The binder covers a largely hydrophobic surface made of an exposed β-strand, the turn that follows it, a neighbouring loop and one face of a helix. This surface belongs to a cytoplasmic protein from the bacterial candidate phyla, possibly to a single domain of it.

Target sequence: MSSMNPADLKMDAASLYREEVYTDRKIGTIRVMTPVTALGGPDSSRPVVYIGETQLLTSGGLLPLAFQIEAATLAEAVEKFAAGASEAVERTRREIERLHREASSSIITPDRIPGGFDPMGGPGGMPPGGKIRLR

Starting binder, 87 residues: GKLRLFIIKVELEAPNPDGSYETEEKPILFEYEIDGEVLTEEEFEEMLEEVRRLIKEYYRKNGLIPPSRIRRLKVEVEEILELPAEQ

A model of the two together, with the target as the first chain:
């Protein structure tokens, strides 16, 4: 038997949004979240929210990115999309690098082969953080 | 080398669960390190091959669509973004 009860699954009528999705079919999508009342009408007491969405291809695969765009109109959100996406990529890269540093410093690995303790690889090992180098 | 951010359009033709084929377009971002200020034709082709490889590996690793079932995989660069004050 699950410990979850029906009240845990109650939709919050005070937090409703109408969502509209816009895409240029090239860089990504903008999700426009327009607040509404429980009757479906406009709710002017809450702001419209703009969410930019895109995907970043990493060595670990496709990583969805989402970032809020500070805008008052769709046109403004479109103009700010590239800057928001760039910031989201930089934040993601820094987080991946941080996780790699923490994993490396906290690795407690038994000796897998005599004389070798380089889990990041020897010559030709893949760079950490999902970055790709070809030189 | 300098780390650059690319806007890439990926077109992928692959089977749906019901066996029909559908073309899907995905806008993706991709970071790639280039040597110097100018991207040579050889570096460009190497980058495109790496993108194709990573996409195929993604589908293989996730078990959604085997790479052999992908009928078409087209990769185009839409734009190269300059990162602010970063070297």
């Amino acid at each position: 038997m699950s410990s979850m009860n029906p009240a845990d699954l109650k939709m919050d009528a005070a937090s409703l949004y109408r969502e509209e999705v816009y895409t240029d079919r090239k860089i990504g999508t903008i999700r426009v979240m327009t607040p509404v009342t429980a009757l479906g009408g406009p709710d002017s007491s809450r702001p419209v929210v703009y969410i930019g969405e895109t995907q970043l291809l990493t060595s670990g695969g496709l990583l969805p990115l989402a970032f809020q765009i500070e805008a008052a109109t769709l046109a403004e959100a479109v103009e700010k999309f590239a800057a928001g996406a760039s910031e989201a990529v930089e934040r993601t890269r820094r987080e991946i690098e941080r996780l790699h540093r923490e994993a490396s410093s906290s690795i407690i690995t038994p000796d897998r082969i005599p004389g070798g303790f380089d889990p990041m690889g020897g010559p030709g090992g893949m760079p950490p953080g999902g970055k790709i180098r070809l030189r | 080398g300098k780390l650059r951010l690319f806007i890439i359009k990926v077109e992928l033709e692959a089977p749906n669960p019901d066996g029909s084929y559908e073309t899907e377009e995905k806008p993706i971002l991709f970071e790639y390190e280039i040597d110097g200020e100018v991207l040579t034709e050889e570096e460009f082709e190497e980058m495109l091959e790496e993108v194709r490889r990573l996409i195929k590996e993604y589908y293989r690793k996730n078990g959604l669509i085997p790479p052999s079932r992908i009928r078409r995989l087209k990769v185009e660069v839409e734009e190269i973004l300059e990162l602010p004050a970063e070297q």

All structures and binding effects here are computed, not measured.

The binder's second strand pairs with the exposed strand, its L29 forming backbone hydrogen bonds with target Q55 and L57. Its first strand and first helix add side-chain contacts around this pairing. Each mutant is built on and compared with the baseline, the best design so far, and its substitutions are kept only if it improves on that design.

## L54I

Binder L54, in the first helix, rests against target L57 and S59. What happens when it becomes its isomer, isoleucine?

Predicted affinity decreases, and the mutant cannot be placed reliably on the target. Isoleucine branches at the β-carbon, next to the backbone, which may fit this helical site poorly.

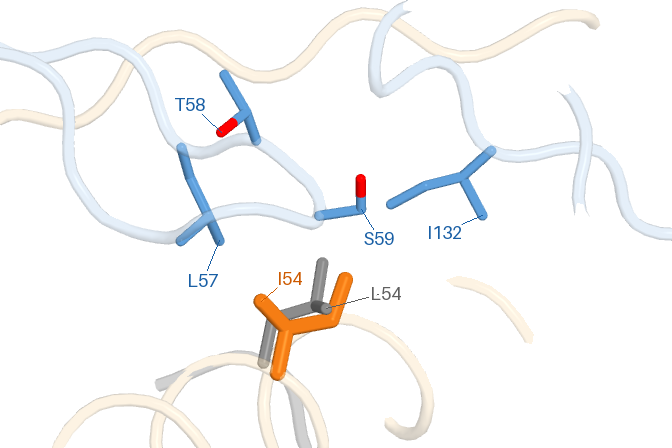
L54I near target L57, T58 and S59, with the old side chain gray, the new one orange and target residues blue. The close-ups each come from a single predicted structure, whose polar contacts are dashed; the text goes by what most predictions agree on, which may be fewer bonds.

## I28V/D35K

Binder I28, on the second strand, touches target Q55, L57 and L62, while loop residue D35 has no steady partner. How does I28V/D35K fare?

Predicted affinity is about the same. Valine loses Q55 but keeps both leucines, which suggests that they are the more important contacts. K35 makes no lasting contact.

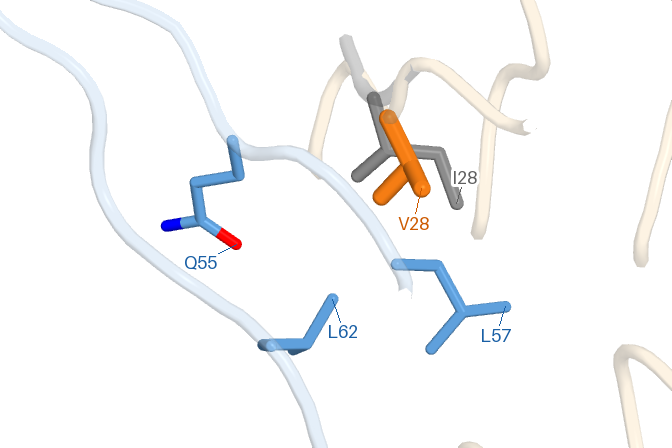
I28V beside target Q55, L57 and L62.

## L3I

On the binder's first strand, L3 lies against target R93. What does isoleucine do here?

The substitution is expected to hurt, and no dependable binding mode emerges. Leucine's shape may better match the aliphatic stem of the arginine.

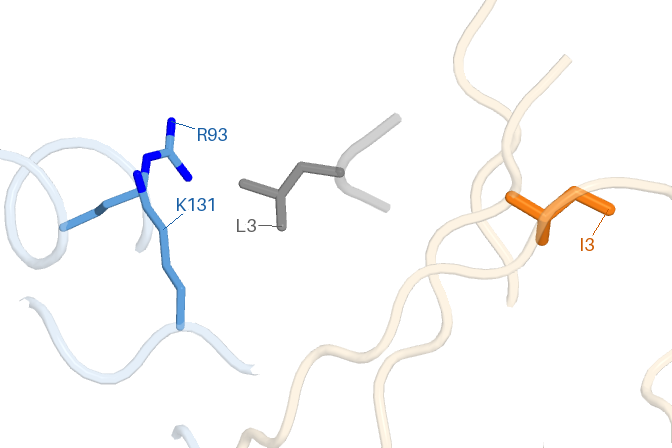
L3I with target R93 and K131.

## F30H/E43Q

Binder F30, on the second strand, contacts target L57, whereas helical E43 has no regular target contact. What follows from F30H/E43Q?

Predicted affinity decreases, with the binder's position left uncertain. The smaller, more polar histidine plausibly covers L57 less well, though the two substitutions are not tested apart.

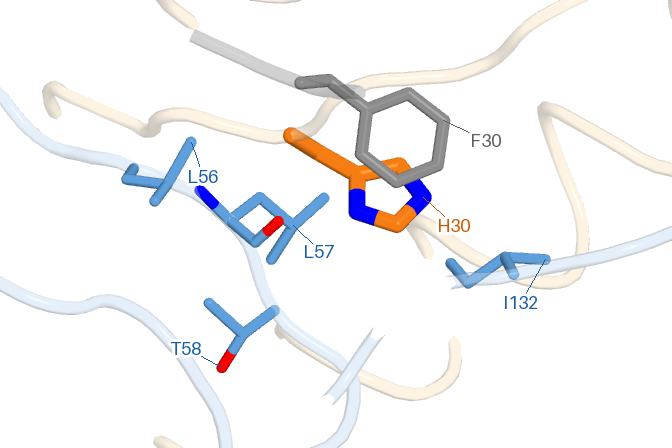
F30H near target L56, L57 and T58.

## E50D/V51L

In the binder's helix, V51 meets target L57 and E50 has no steady partner. What is the effect of E50D/V51L?

The pair is expected to hurt, and the modelled complex is unreliable. Leucine could crowd the packing around L57, or aspartate could weaken the helix.

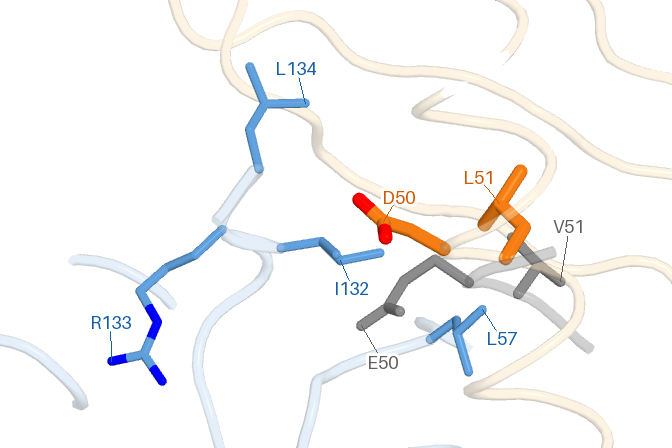
E50D/V51L with target L57, I132, R133 and L134.

## L29N

Besides pairing through its backbone, binder L29 sets its side chain against target T54 and L56. How does the similarly sized asparagine compare?

Predicted affinity decreases, and no clear placement is found. Asparagine is polar and a poor strand former, so both packing and pairing may suffer.

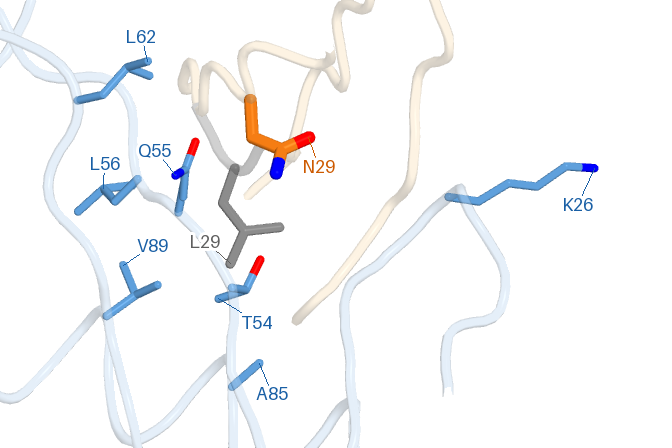
L29N among target T54, Q55, L56 and V89.

## E31R

Binder E31, on the second strand, touches target V89 and forms a salt bridge with R93. What does reversing its charge with E31R do?

The reversal is expected to hurt, and it leaves the bound arrangement in doubt. A likely reason is that attraction to R93 turns into repulsion.

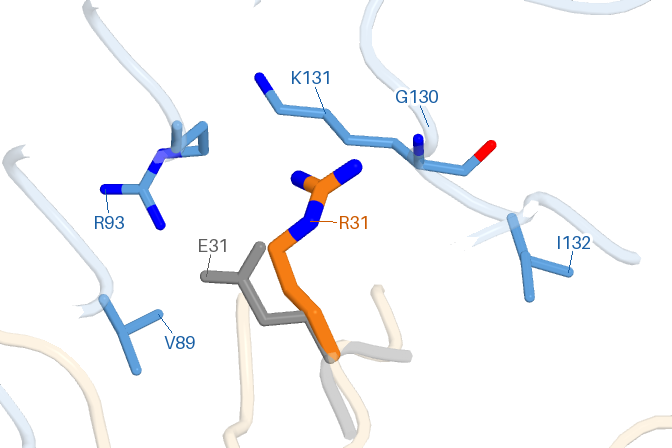
E31R near target V89 and R93.

## Y58H

From the binder's helix, Y58 leans on target G61 and L62. What happens with histidine's smaller ring?

Predicted affinity increases, and Y58H enters the baseline. The binder shifts, with H58 keeping both contacts and adding a hydrogen bond to the backbone of target L62. Histidine seems to suit this turn by combining a flat packing surface with a well-placed polar atom.

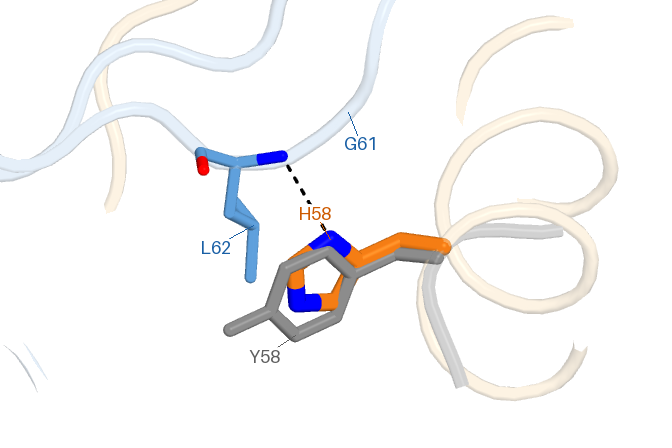
Y58H beside target G61 and L62.

## F30N

Binder F30 presents its aromatic ring to target L57. How does the design respond to F30N alone?

Predicted affinity decreases sharply, and no trustworthy complex results. A short amide probably cannot replace the ring's hydrophobic cover over L57.

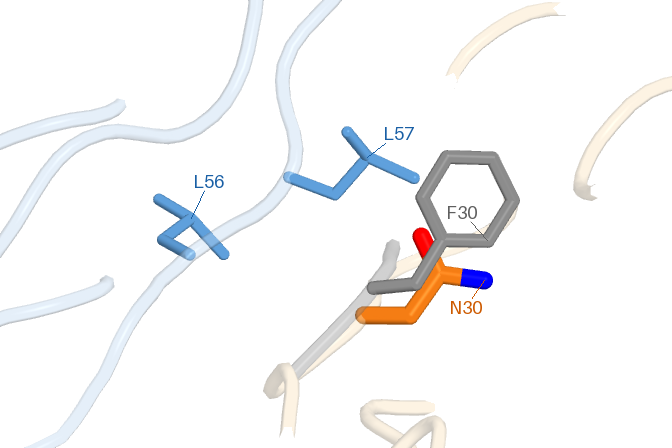
F30N with target L56 and L57.

## P27W/K61R

Binder P27, on the second strand, now touches target K26, while helical K61 has no steady contact. What comes of P27W/K61R?

Predicted affinity increases greatly, and both substitutions join the baseline. W27 lies against K26, and R61 hydrogen-bonds to the backbone of target G60. The binder shifts, and its E25 loses a salt bridge with target R25.

Tryptophan offers lysine a broad face, and arginine offers a backbone carbonyl several hydrogen-bond donors. Either or both could explain the gain.

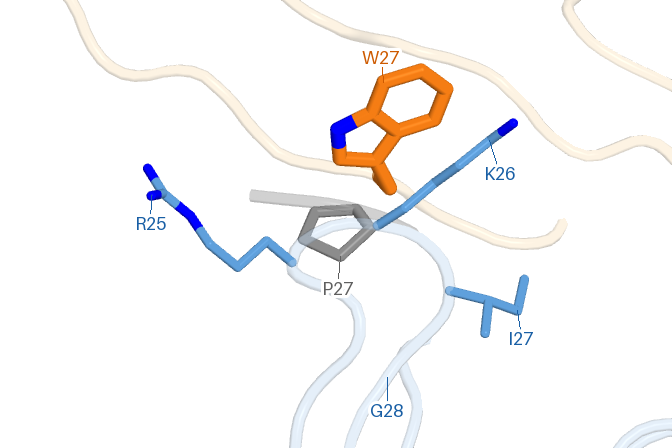
P27W beside target R25, K26, I27 and G28.

## L29Y

Binder L29 still sits against target T54 and L56. What does the larger tyrosine do there?

Predicted affinity hardly changes, so leucine stays. With the binder repositioned, Y29 keeps the old contacts and backbone pairing and also reaches target I27, A85 and V89. Binder W27 picks up target I27 too. The site appears to accept a ring, but the contacts do not explain the lack of gain.

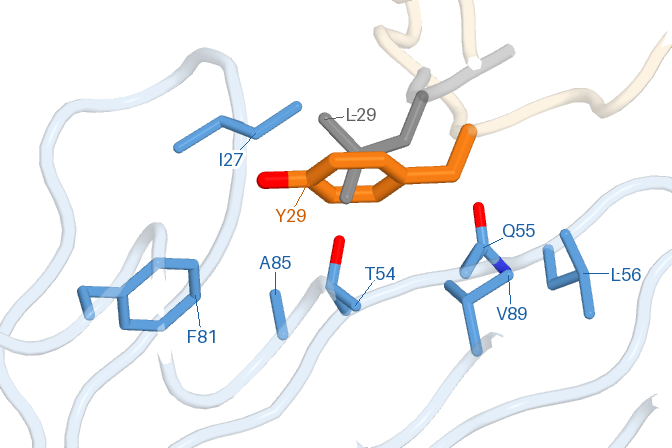
L29Y among target I27, T54, L56, A85 and V89.

## L5V

Binder L5, on the first strand, contacts target V89. What results from shortening it to valine?

The substitution is expected neither to help nor to hurt. V5 still reaches V89, so a smaller hydrophobic group seems sufficient. Elsewhere, binder L81 and L83 gain contacts with target A82 and S86, respectively.

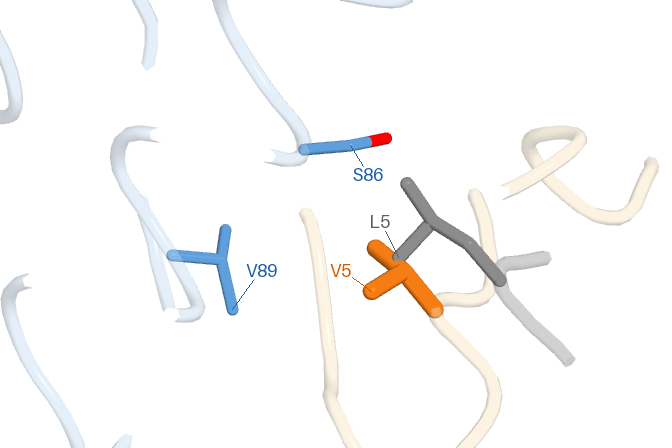
L5V near target S86 and V89.

## I28G/L29N

Binder I28 touches target L57 and L62, and L29 touches T54 and L56 while pairing the strands. How does I28G/L29N fare?

It is expected to hurt badly, and the binder has no well-defined placement. L29N was already unfavorable in the starting design. Glycine probably adds to the damage by removing a side chain and loosening the strand, though its share is not isolated.

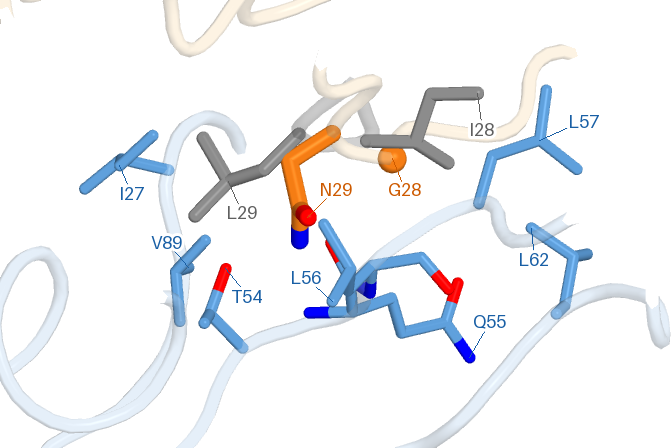
I28G/L29N with target T54, L56, L57 and L62.

## F30R

Binder F30 remains in contact with target L57. What happens when arginine, long and charged, takes its place?

Predicted affinity decreases steeply. R30 touches L57 and hydrogen-bonds to its backbone, but the binder moves and its E31 loses contact with target V89. The new bond apparently cannot repay the cost of putting a charge into a hydrophobic cluster.

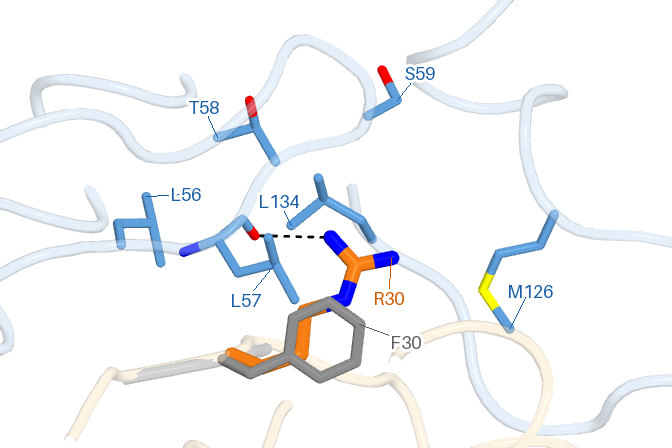
F30R near target L56, L57, T58 and S59.

## E86D

In the baseline, E86 in the binder's tail forms a salt bridge with target R94. What does the shorter aspartate do?

Predicted affinity holds about level, although D86 keeps no steady target contact. A salt bridge from a presumably mobile tail may be worth little.

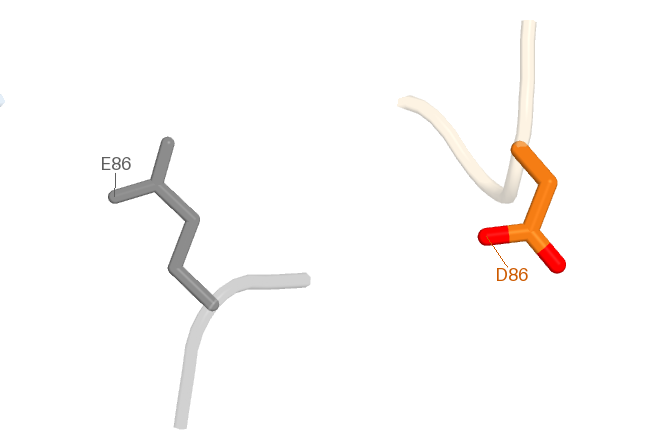
E86D, with no target residue close enough to be drawn.

## F44Q

Binder F44 lies in the first helix and has no consistent contact with the target. What is the effect of glutamine here?

F44Q is expected to help and is carried forward. Q44 has no steady partner either, so contacts do not explain the result. An effect on the binder's own fold is one possibility.

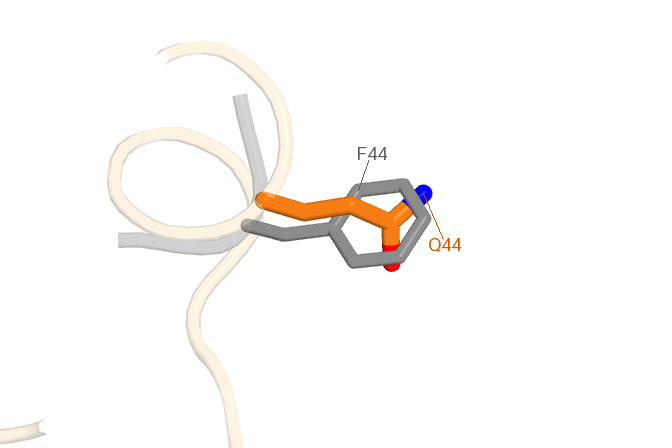
F44Q, with no target residue within drawing range.

## E57N

Binder E57, in the same helix, also lacks a steady target partner. What follows from removing its charge with E57N?

Predicted affinity is essentially unchanged. N57 makes no lasting contact, consistent with a position that contributes little to the interface.

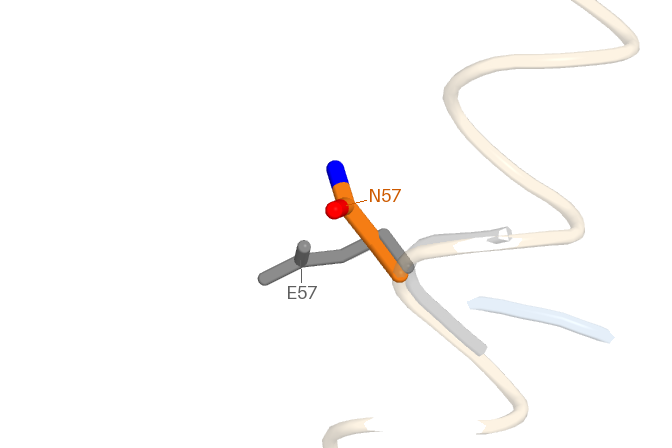
E57N, with no target residue near enough to show.

## E31Y/R61N

Binder E31 touches target V89 and pairs with the charge of R93, while binder R61 bonds to the backbone of target G60. How does E31Y/R61N compare?

Predicted affinity decreases. Y31 lies against V89 and R93 and hydrogen-bonds to target E90, but the salt bridge is gone and N61 has no steady partner. The binder shifts, bringing its W27 against target R25 and its E86 near the like-charged E90. Either lost interaction, or that repulsion, could be responsible.

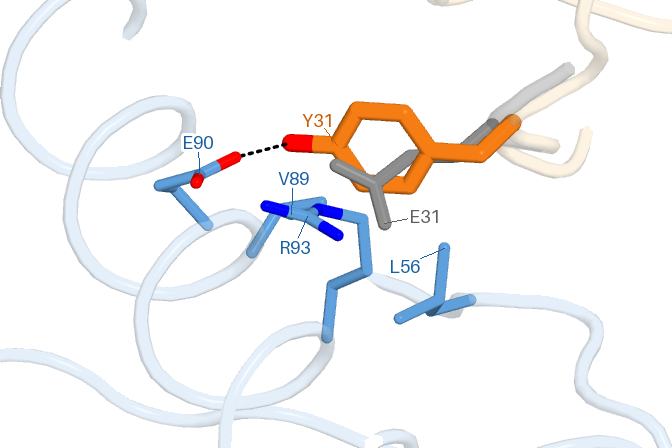
E31Y among target L56, V89, E90 and R93.

## L54R

Binder L54 continues to contact target L57 and S59. What happens with arginine at this position?

Predicted affinity stays about the same, and leucine is retained. R54 touches target L57, T58 and S59, and binder E31 gains packing against target R93. Like leucine and unlike isoleucine, arginine has no β-branch, so its aliphatic stem may fit in much the same way.

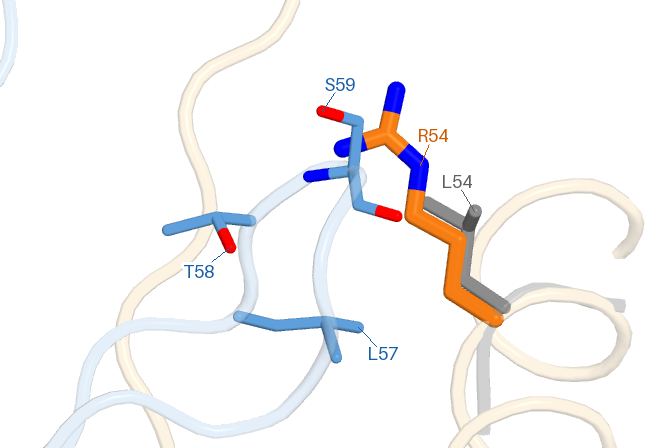
L54R beside target L57, T58 and S59.

## What this target wants from a binder

The best design carries P27W/F44Q/Y58H/K61R. Its predicted affinity is far above that of the start, and its interface is modelled with confidence.

Final sequence: GKLRLFIIKVELEAPNPDGSYETEEKWILFEYEIDGEVLTEEEQEEMLEEVRRLIKEHYRRNGLIPPSRIRRLKVEVEEILELPAEQ

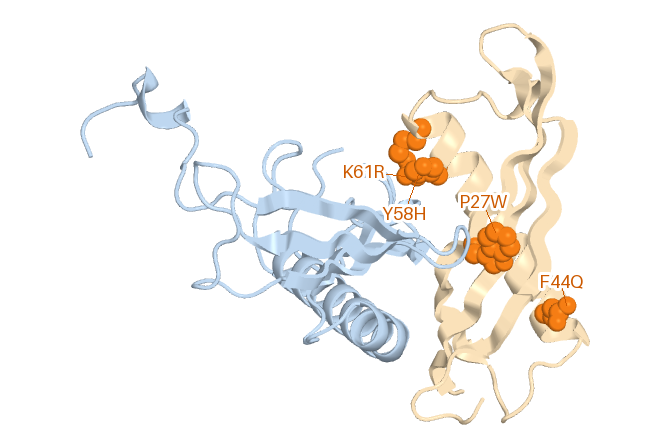
The whole final complex, with the target pale blue, the binder pale orange and side chains that differ from the start as orange spheres.

The predictions favor a binder strand paired with target Q55 and L57, with hydrophobic side chains on both faces. Binder position 30 does best as phenylalanine, which surrounds target L57 together with I28, V51, L54 and I55. Position 29 suits leucine or tyrosine, and position 28 appears to accept valine as well as isoleucine. On the first strand, position 3 prefers leucine to isoleucine, while position 5 takes leucine or valine.

Around this core, the favored binder has H58 and R61 bonding to the target backbone at L62 and G60, W27 against target K26, and E31 opposite target R93. The benefit of W27 and R61 is seen only as a pair. Glutamine is preferred to phenylalanine at binder position 44, for no reason visible in the contacts.

The predictions argue against polar or charged side chains at binder position 30, asparagine at 29, arginine at 31, isoleucine at 54, and the pairs E50D/V51L and E31Y/R61N. Added contacts alone are a poor guide: the new hydrogen bond at position 58 comes with higher predicted affinity, but the one at position 30, made at the expense of a hydrophobic ring, comes with a large predicted loss.